A binder at this helical site must accommodate two kinds of chemistry at once: nonpolar leucine, valine and phenylalanine side chains, and glutamates, lysines and amides that are costly to bury without polar partners. The target is a Cyanobacteriota protein annotated as isopropylmalate/homocitrate/citramalate synthase, possibly one domain of it, and the binder is a 124-residue nanobody. All structures and outcomes here are computed predictions, untested by experiment.

Target sequence: MEKEDFLYPRSRYYGQVKPENLVFNANLQEFAQKVNLICNLETGGKITTIEAYEEIKALWKELKKSKNSLQIDQDSSEGDTGNT

Starting nanobody: EVQLVESGGGLVKPGGSLRLSCAASGFTLSTRSNAWFRQAPGKEREFVSAISSAGITFYADSVKGRFTISRDNAKNSLYLQMNSLRAEDTAVYYCAADKSSGFIIIHPEELDYWGQGTLVTVSS

This is the structural model for those sequences.
């Protein structure tokens, strides 16, 4: 369909280009890098397995605070609780 | 005692460059999120740039491509390289840091530590 090319969803669908969504994407990258670091420390014996688990859990808690502070859309967010 | 001290502000012509510095004492910058904000006369404090504890950078659209945030962990210092300066960049620039989180924060009310600011004037 030729008309669908000019209506290409990419130009519209990523209305998620709101500043808050871009910040949260950067914080997802921060989370991923921190988890990788924690795993490397555990593999290298610098921290125990339970210490690694607790650090990731704490890191997730901080990411959740970031999501709430940025008011990320509950309909499309991971960790949807269904409360909203 | 926690302290952030900005320096490097001054008068510069349009198209010019400045490098701002922020020296931290009493805490470690690299274990938390750091940011630059600015405030023009009569305007609200505006987000400029941030760097996460892991080094992930983020920029306001108005400065992206012209400004570069960086951190020197050995000197416990945050920097803002400002190139291609424009009149609308005229403001007091503030260094800020979060108390505990390493994630990027763009809302000034959520940042705990602030410097006193350094004035940047871009004028013919």
């Amino acid at each position: 369909m030729e008309k669908e090319d000019f209506l290409y969803p990419r130009s519209r669908y990523y209305g998620q280009v709101k500043p808050e969504n871009l910040v949260f994407n950067a914080n997802l990258q921060e989370f991923a890098q921190k988890v990788n670091l924690i795993c490397n420390l555990e593999t290298g014996g610098k921290i125990t397995t339970i210490e690694a688990y607790e650090e990731i859990k704490a890191l997730w808690k901080e990411l959740k605070k970031s999501k709430n502070s940025l008011q990320i859309d509950q309909d499309s967010s991971e960790g949807d609780t269904g409360n909203t | 005692e926690v302290q952030l001290v900005e320096s490097g502000g001054g008068l510069v012509k349009p198209g010019g460059s400045l490098r701002l510095s922020c020296a931290a004492s009493g805490f470690t910058l690299s274990t938390r999120s750091n940011a630059w904000f600015r405030q023009a006369p009569g305007k609200e404090r505006e987000f400029v740039s941030a760097i996460s504890s892991a080094g992930i950078t983020f920029y306001a659209d108005s400065v992206k491509g012209r400004f570069t945030i960086s951190r020197d962990n050995a000197k416990n210092s945050l920097y803002l390289q400002m190139n291609s300066l424009r009149a609308e960049d005229t403001a007091v620039y503030y260094c800020a840091a979060d108390k505990s989180s390493g994630f990027i924060i763009i809302h000034p009310e959520e940042l705990d530590y602030w410097g006193q600011g350094t004035l940047v004037t871009v004028s013919s």

Numbering runs sequentially along each chain, without an antibody scheme. Initially, the binder's CDR2 loop hydrogen-bonds to target Glu30 and Lys34, while CDR3 reaches target residues including Val23, Asn27, Phe31 and Leu70. Each design below modifies, and is compared with, the working design, meaning the best so far.

The first design, G55N/F103S, changes Gly55, which has no stable contact, and Phe103, which lies against target Asn27, Glu30, Phe31, Leu59, Glu62 and Leu63. Predicted binding is far weaker, and no reliable pose emerges. Serine probably leaves the ring's pocket empty, although Asn55 may contribute.

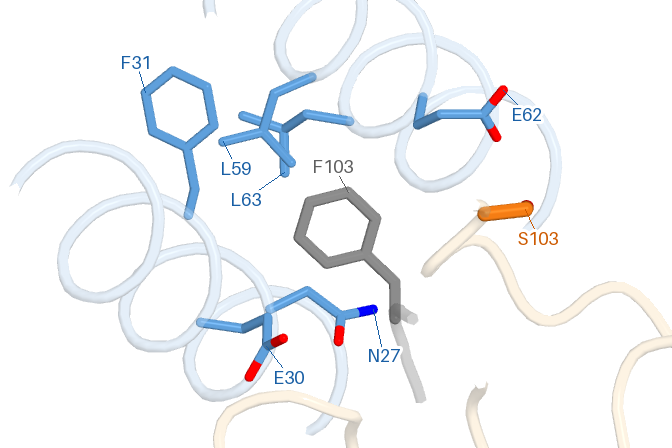
F103S overlaid on the earlier pose, with the old side chain gray, the new one orange and target residues, including Phe31, Leu59 and Leu63, blue. Only one of the repeated predictions is pictured each time, with dashes for its possible hydrogen bonds; the text follows the consensus of the predictions, so the two can differ.

A54L alters a CDR2 alanine whose only contact is a backbone hydrogen bond to target Glu30. Predicted binding is stronger, and this becomes the working design. Leu54 keeps the bond and rests against target Glu30, Gln33, Lys34 and Leu37, probably burying nonpolar surface that alanine cannot reach.

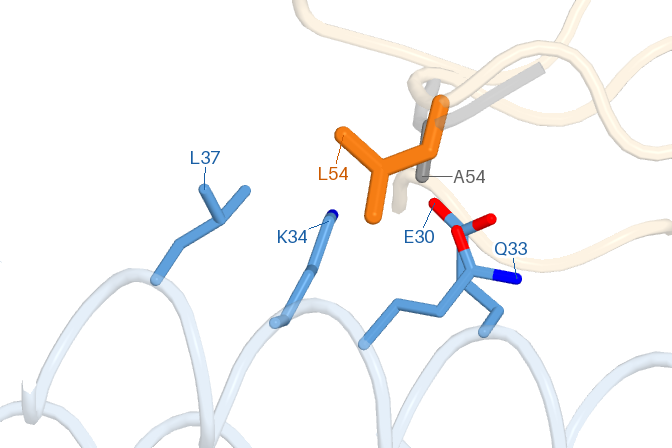
A54L beside target Glu30, Gln33, Lys34 and Leu37.

E110D shortens a CDR3 glutamate that hydrogen-bonds to target Ser69. Predicted binding is essentially unchanged, and the mutation is not kept. Aspartate makes the same bond, suggesting that either length serves.

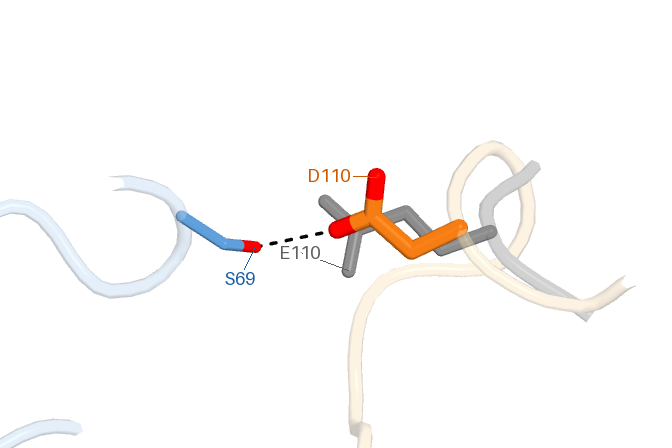
E110D beside target Ser69.

F103H/H107N replaces the Phe103 ring beside target Phe31, Leu59 and Leu63, along with His107, which grazes target Ser69 and Leu70. The result is much weaker predicted binding, with no dependable placement of the nanobody. Polar histidine may suit the pocket poorly, but its effect is not isolated.

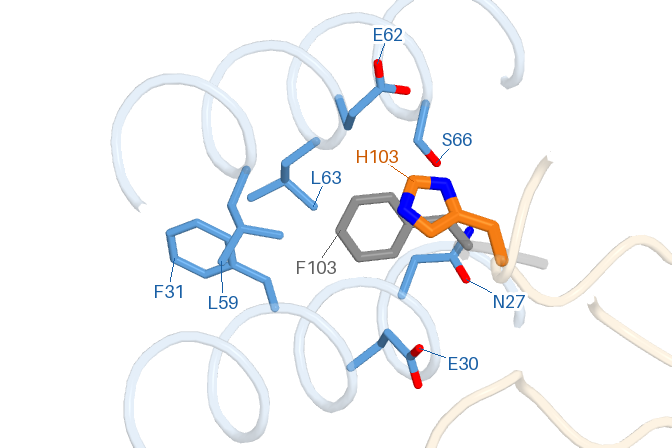
F103H among target residues including Asn27, Phe31, Leu59 and Leu63.

L54A/F58S removes the leucine lying along target Glu30, Gln33, Lys34 and Leu37, and a CDR2 ring covering target Leu22 and Val23. Predicted binding weakens. Ala54 retains only the backbone bond, and Ser58 scarcely reaches target Val23. Binder Ile56 gains contact with target Ala26, apparently too little to offset the lost packing.

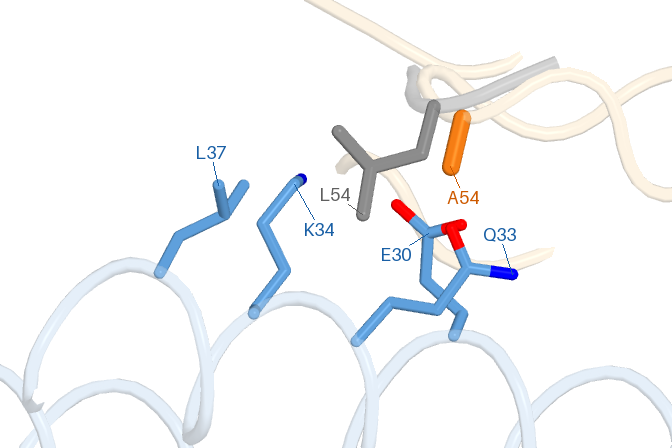
L54A beside target Glu30, Gln33, Lys34 and Leu37.

F103T changes only the ring seated against target Phe31, Leu59, Leu63 and their neighbours. This design is predicted to bind more weakly. Thr103 contacts just target Asn27, binder Leu54 loses target Leu37, and binder Gly102 gains a backbone hydrogen bond to target Glu62. The pocket appears to need a large nonpolar side chain, consistent with the serine and histidine designs.

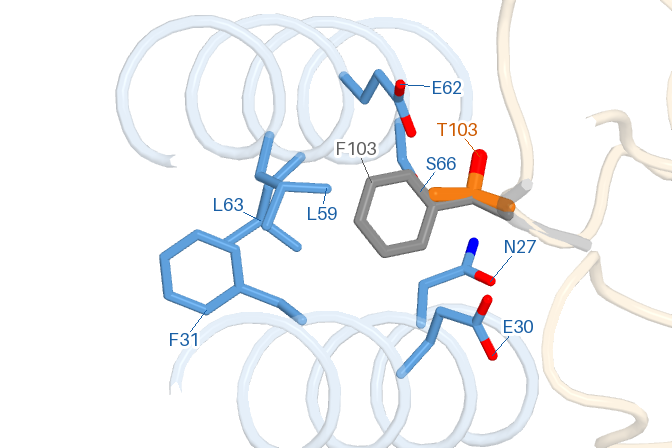
F103T among target residues including Asn27, Phe31, Leu59 and Glu62.

In I104L/H107Y, the outgoing Ile104 touches target Val23 and makes a backbone hydrogen bond to target Asn27, while His107 skims target Ser69 and Leu70. Predicted binding strengthens, and both mutations join the working design. Tyr107 hydrogen-bonds to target Glu20 and lies against target Leu70. Leu104 keeps its backbone bond but leaves Val23, and binder Ser52 loses its packing against target Glu30. Tyrosine's longer reach plausibly explains the gain, though neither mutation is tested alone.

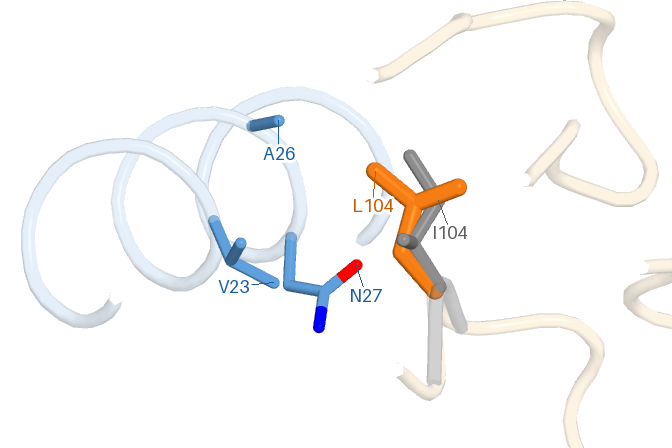
I104L beside target Val23, Ala26 and Asn27.

G102R puts arginine at a CDR3 glycine that lightly touches target Glu30 and Lys34. Predicted binding is weaker. Arg102 nevertheless contacts target Lys34 and Leu59, forms salt bridges with target Glu55 and Glu62, and makes a backbone bond to the latter. Binder Ser53 loses its hydrogen bond to target Glu30, which, with the cost of immobilizing arginine, may outweigh these additions.

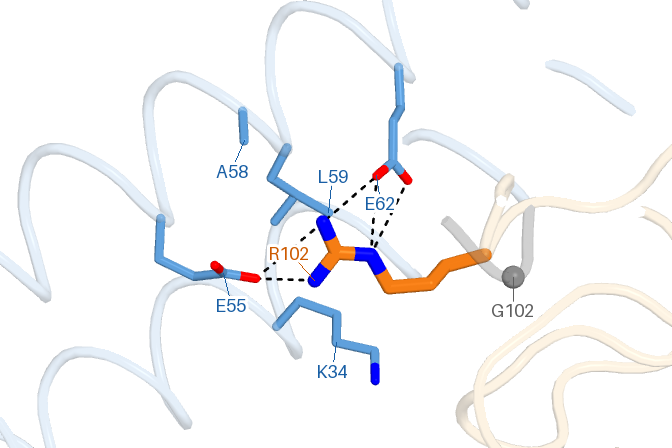
G102R with target Lys34, Glu55, Ala58, Leu59 and Glu62.

L54A, now alone, trims the side chain spanning target Glu30, Gln33, Lys34 and Leu37. Predicted binding becomes far weaker. The backbone bond to Glu30 survives, so the loss points to the leucine's packing.

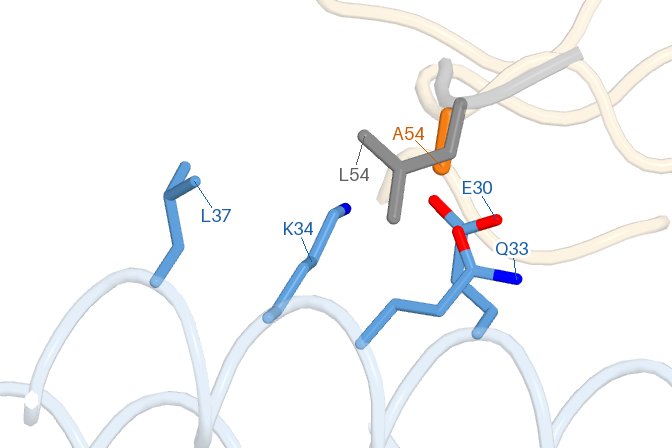
L54A with target Glu30, Gln33, Lys34 and Leu37.

S52T/L54F enlarges both Ser52, a hydrogen-bond partner of target Glu30, and Leu54, on the target patch from Glu30 to Leu37. Much weaker binding is predicted. Yet both replacements keep the earlier contacts, Thr52 adds packing against Glu30, and binder Leu104 now meets target Val23 and Asn27. The contacts do not explain this result.

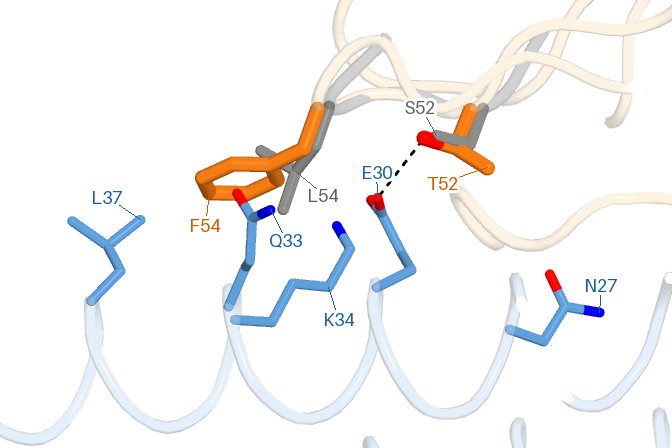
S52T/L54F with target Asn27, Glu30, Gln33, Lys34 and Leu37.

L54Q/F58I exchanges the leucine that reaches target Leu37 and the ring over target Leu22 and Val23. The pair weakens predicted binding. Gln54 keeps the leucine's contacts except Leu37, and Ile58 touches only Val23, so reduced nonpolar coverage at either position could be responsible.

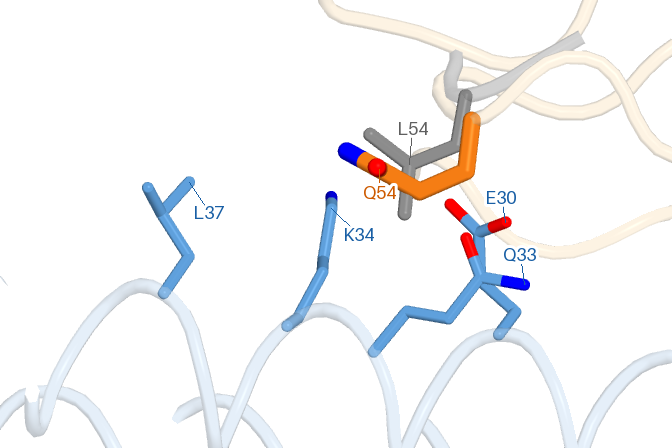
L54Q beside target Glu30, Gln33, Lys34 and Leu37.

S53R/F58N changes Ser53, which hydrogen-bonds to target Glu30 and Lys34, and Phe58, which covers target Leu22 and Val23. Predicted binding is far weaker, and the pose is uncertain. Arginine may be too bulky and too positive beside Lys34, while asparagine is a poor match for nonpolar surface.

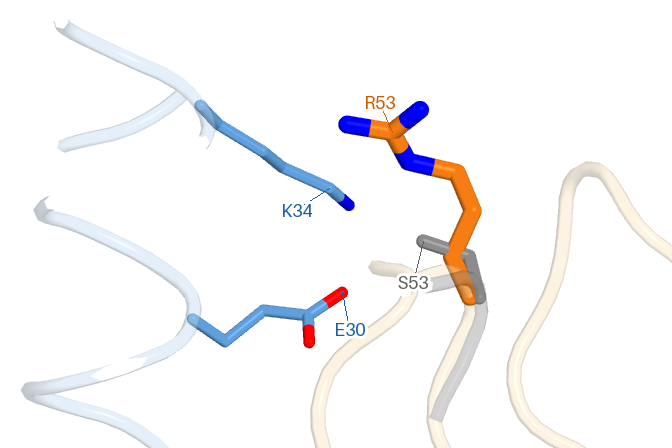
S53R overlaid on the earlier pose, with target Glu30 and Lys34.

L54A/S100G shortens the leucine on the target's Glu30 to Leu37 patch and a CDR3 serine that brushes target Glu62. Binding is predicted to be weaker. Ala54 again holds only its backbone bond, and Gly100 has no persistent contact. The contacts leave unclear why the loss is milder than with L54A alone.

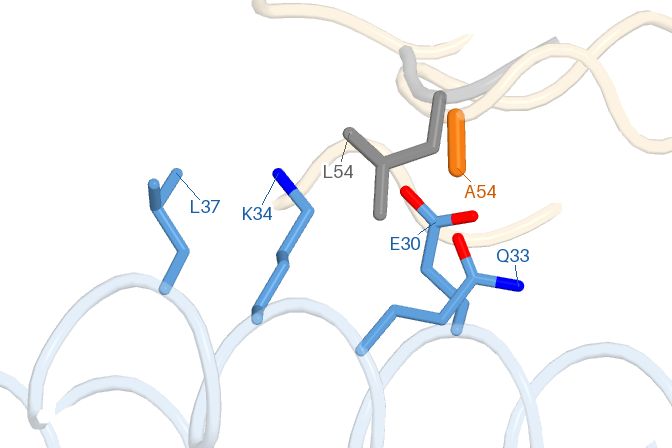
L54A near target Glu30, Gln33, Lys34 and Leu37.

L54K introduces a positive charge where leucine meets target Glu30, Gln33, Lys34 and Leu37. Predicted binding weakens sharply. Lys54 retains the backbone bond but lies against Glu30 alone, perhaps because its charge is unwelcome near Lys34 and nonpolar Leu37.

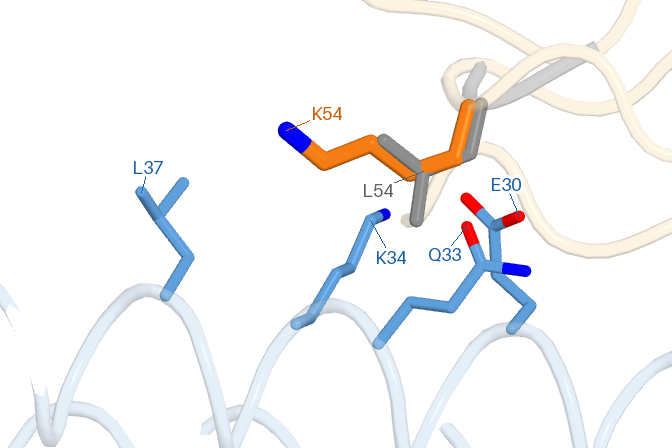
L54K beside target Glu30, Gln33, Lys34 and Leu37.

L104R replaces a leucine whose steady contact is a backbone hydrogen bond to target Asn27. Predicted binding is much weaker, with no trustworthy pose. Even a position that binds through its backbone may be unable to house a long, charged side chain.

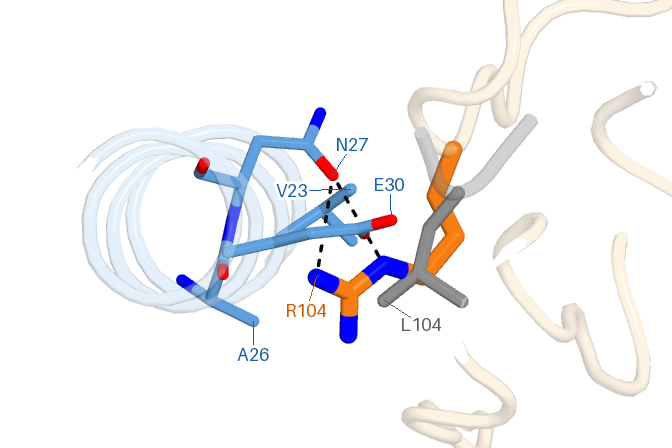
L104R with target Val23, Ala26, Asn27 and Glu30.

G102P/E110D alters the glycine that grazes target Glu30 and Lys34 and the glutamate bonded to target Ser69. Stronger binding is predicted, and both mutations enter the working design. Pro102 rests against target Lys34 and Glu62, and Asp110 keeps the Ser69 bond. Binder Ser53 now engages target Glu30 through a backbone bond, binder Ile56 loses target Gln29, and binder Asp98 approaches the like-charged target Glu62. Since E110D alone is neutral in an earlier background, proline is the likelier cause, perhaps by adding packing and stiffening the loop.

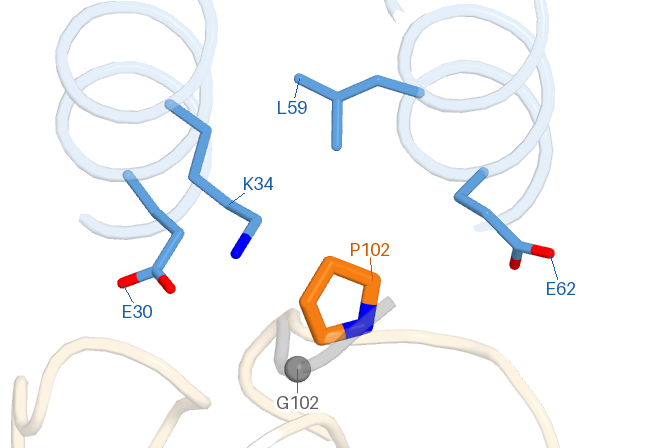
G102P with target Glu30, Lys34, Leu59 and Glu62.

F58K/S101H changes Phe58, now resting on target Val23, and Ser101, in marginal contact with target Glu62. Predicted binding is far weaker, and the nanobody cannot be placed with confidence. A charge against valine is a plausible cause, although His101 may share the responsibility.

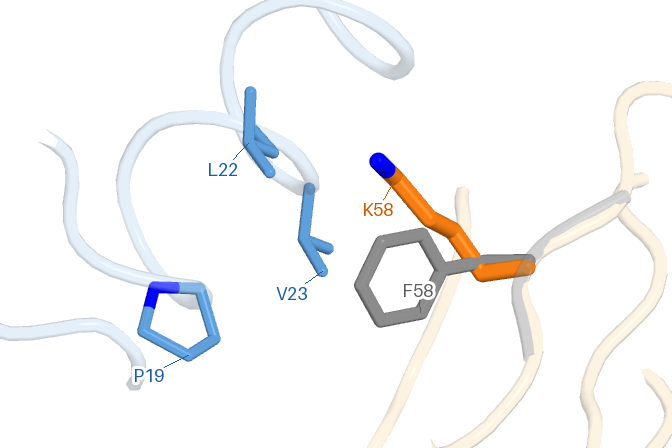
F58K overlaid on the earlier pose, with target Pro19, Leu22 and Val23.

S52I/S53G removes the hydroxyls of Ser52, bonded to target Glu30, and Ser53, bonded to target Lys34 and, by a backbone bond, to Glu30. Predicted binding weakens greatly, and the pose shifts. Ile52 lies against Glu30 without bonding, Gly53 hardly reaches it, and binder Leu54 loses its hold on target Glu30 and Gln33. Together, the serines probably keep CDR2 in position.

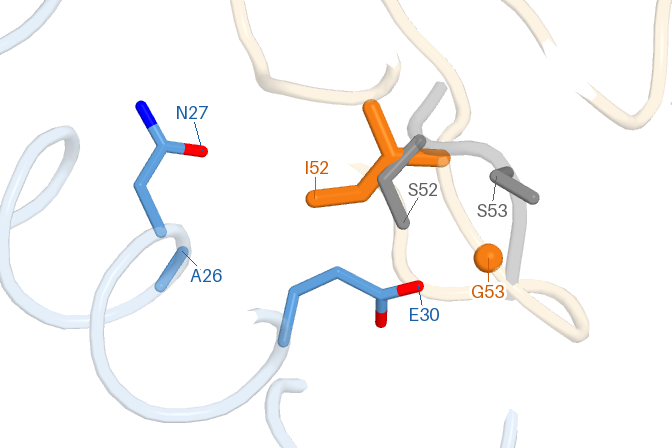
S52I/S53G with the old binder overlaid on the new pose, beside target Ala26, Asn27 and Glu30.

The best design overall carries A54L/G102P/I104L/H107Y/E110D. Its predicted binding is far stronger than that of the starting nanobody, and its interface is confidently modelled.

Final nanobody: EVQLVESGGGLVKPGGSLRLSCAASGFTLSTRSNAWFRQAPGKEREFVSAISSLGITFYADSVKGRFTISRDNAKNSLYLQMNSLRAEDTAVYYCAADKSSPFLIIYPEDLDYWGQGTLVTVSS

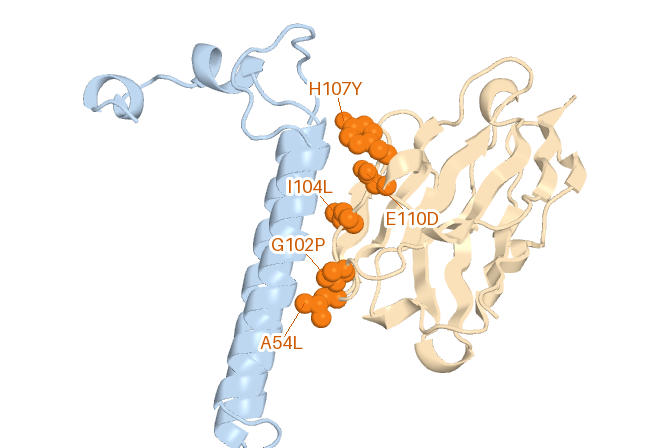
The final complex, with the target pale blue, the binder pale orange and side chains that differ from the start as orange spheres.

The predictions favor a binder anchored by Phe103, a large nonpolar ring in the pocket lined by target Phe31, Leu59 and Leu63, and by Leu54, a medium aliphatic side chain along target Glu30, Gln33 and Lys34. They also favor small hydroxyl residues at binder positions 52 and 53 as partners for that glutamate and lysine, and phenylalanine at 58 over target Val23, although this evidence comes from paired mutations. In CDR3, the preferred combination includes Pro102, Leu104 with its backbone bond to target Asn27, and Tyr107 reaching target Glu20 and Leu70. Either acidic residue at binder position 110 serves target Ser69.

The predictions disfavor small or polar replacements for the binder's nonpolar anchors, lysine at 54, arginine at 102 or 104, and added bulk at 52 and 54 together. Extra contacts, even salt bridges, do not ensure stronger predicted binding, and are best sought without disturbing the hydrogen bonds around target Glu30.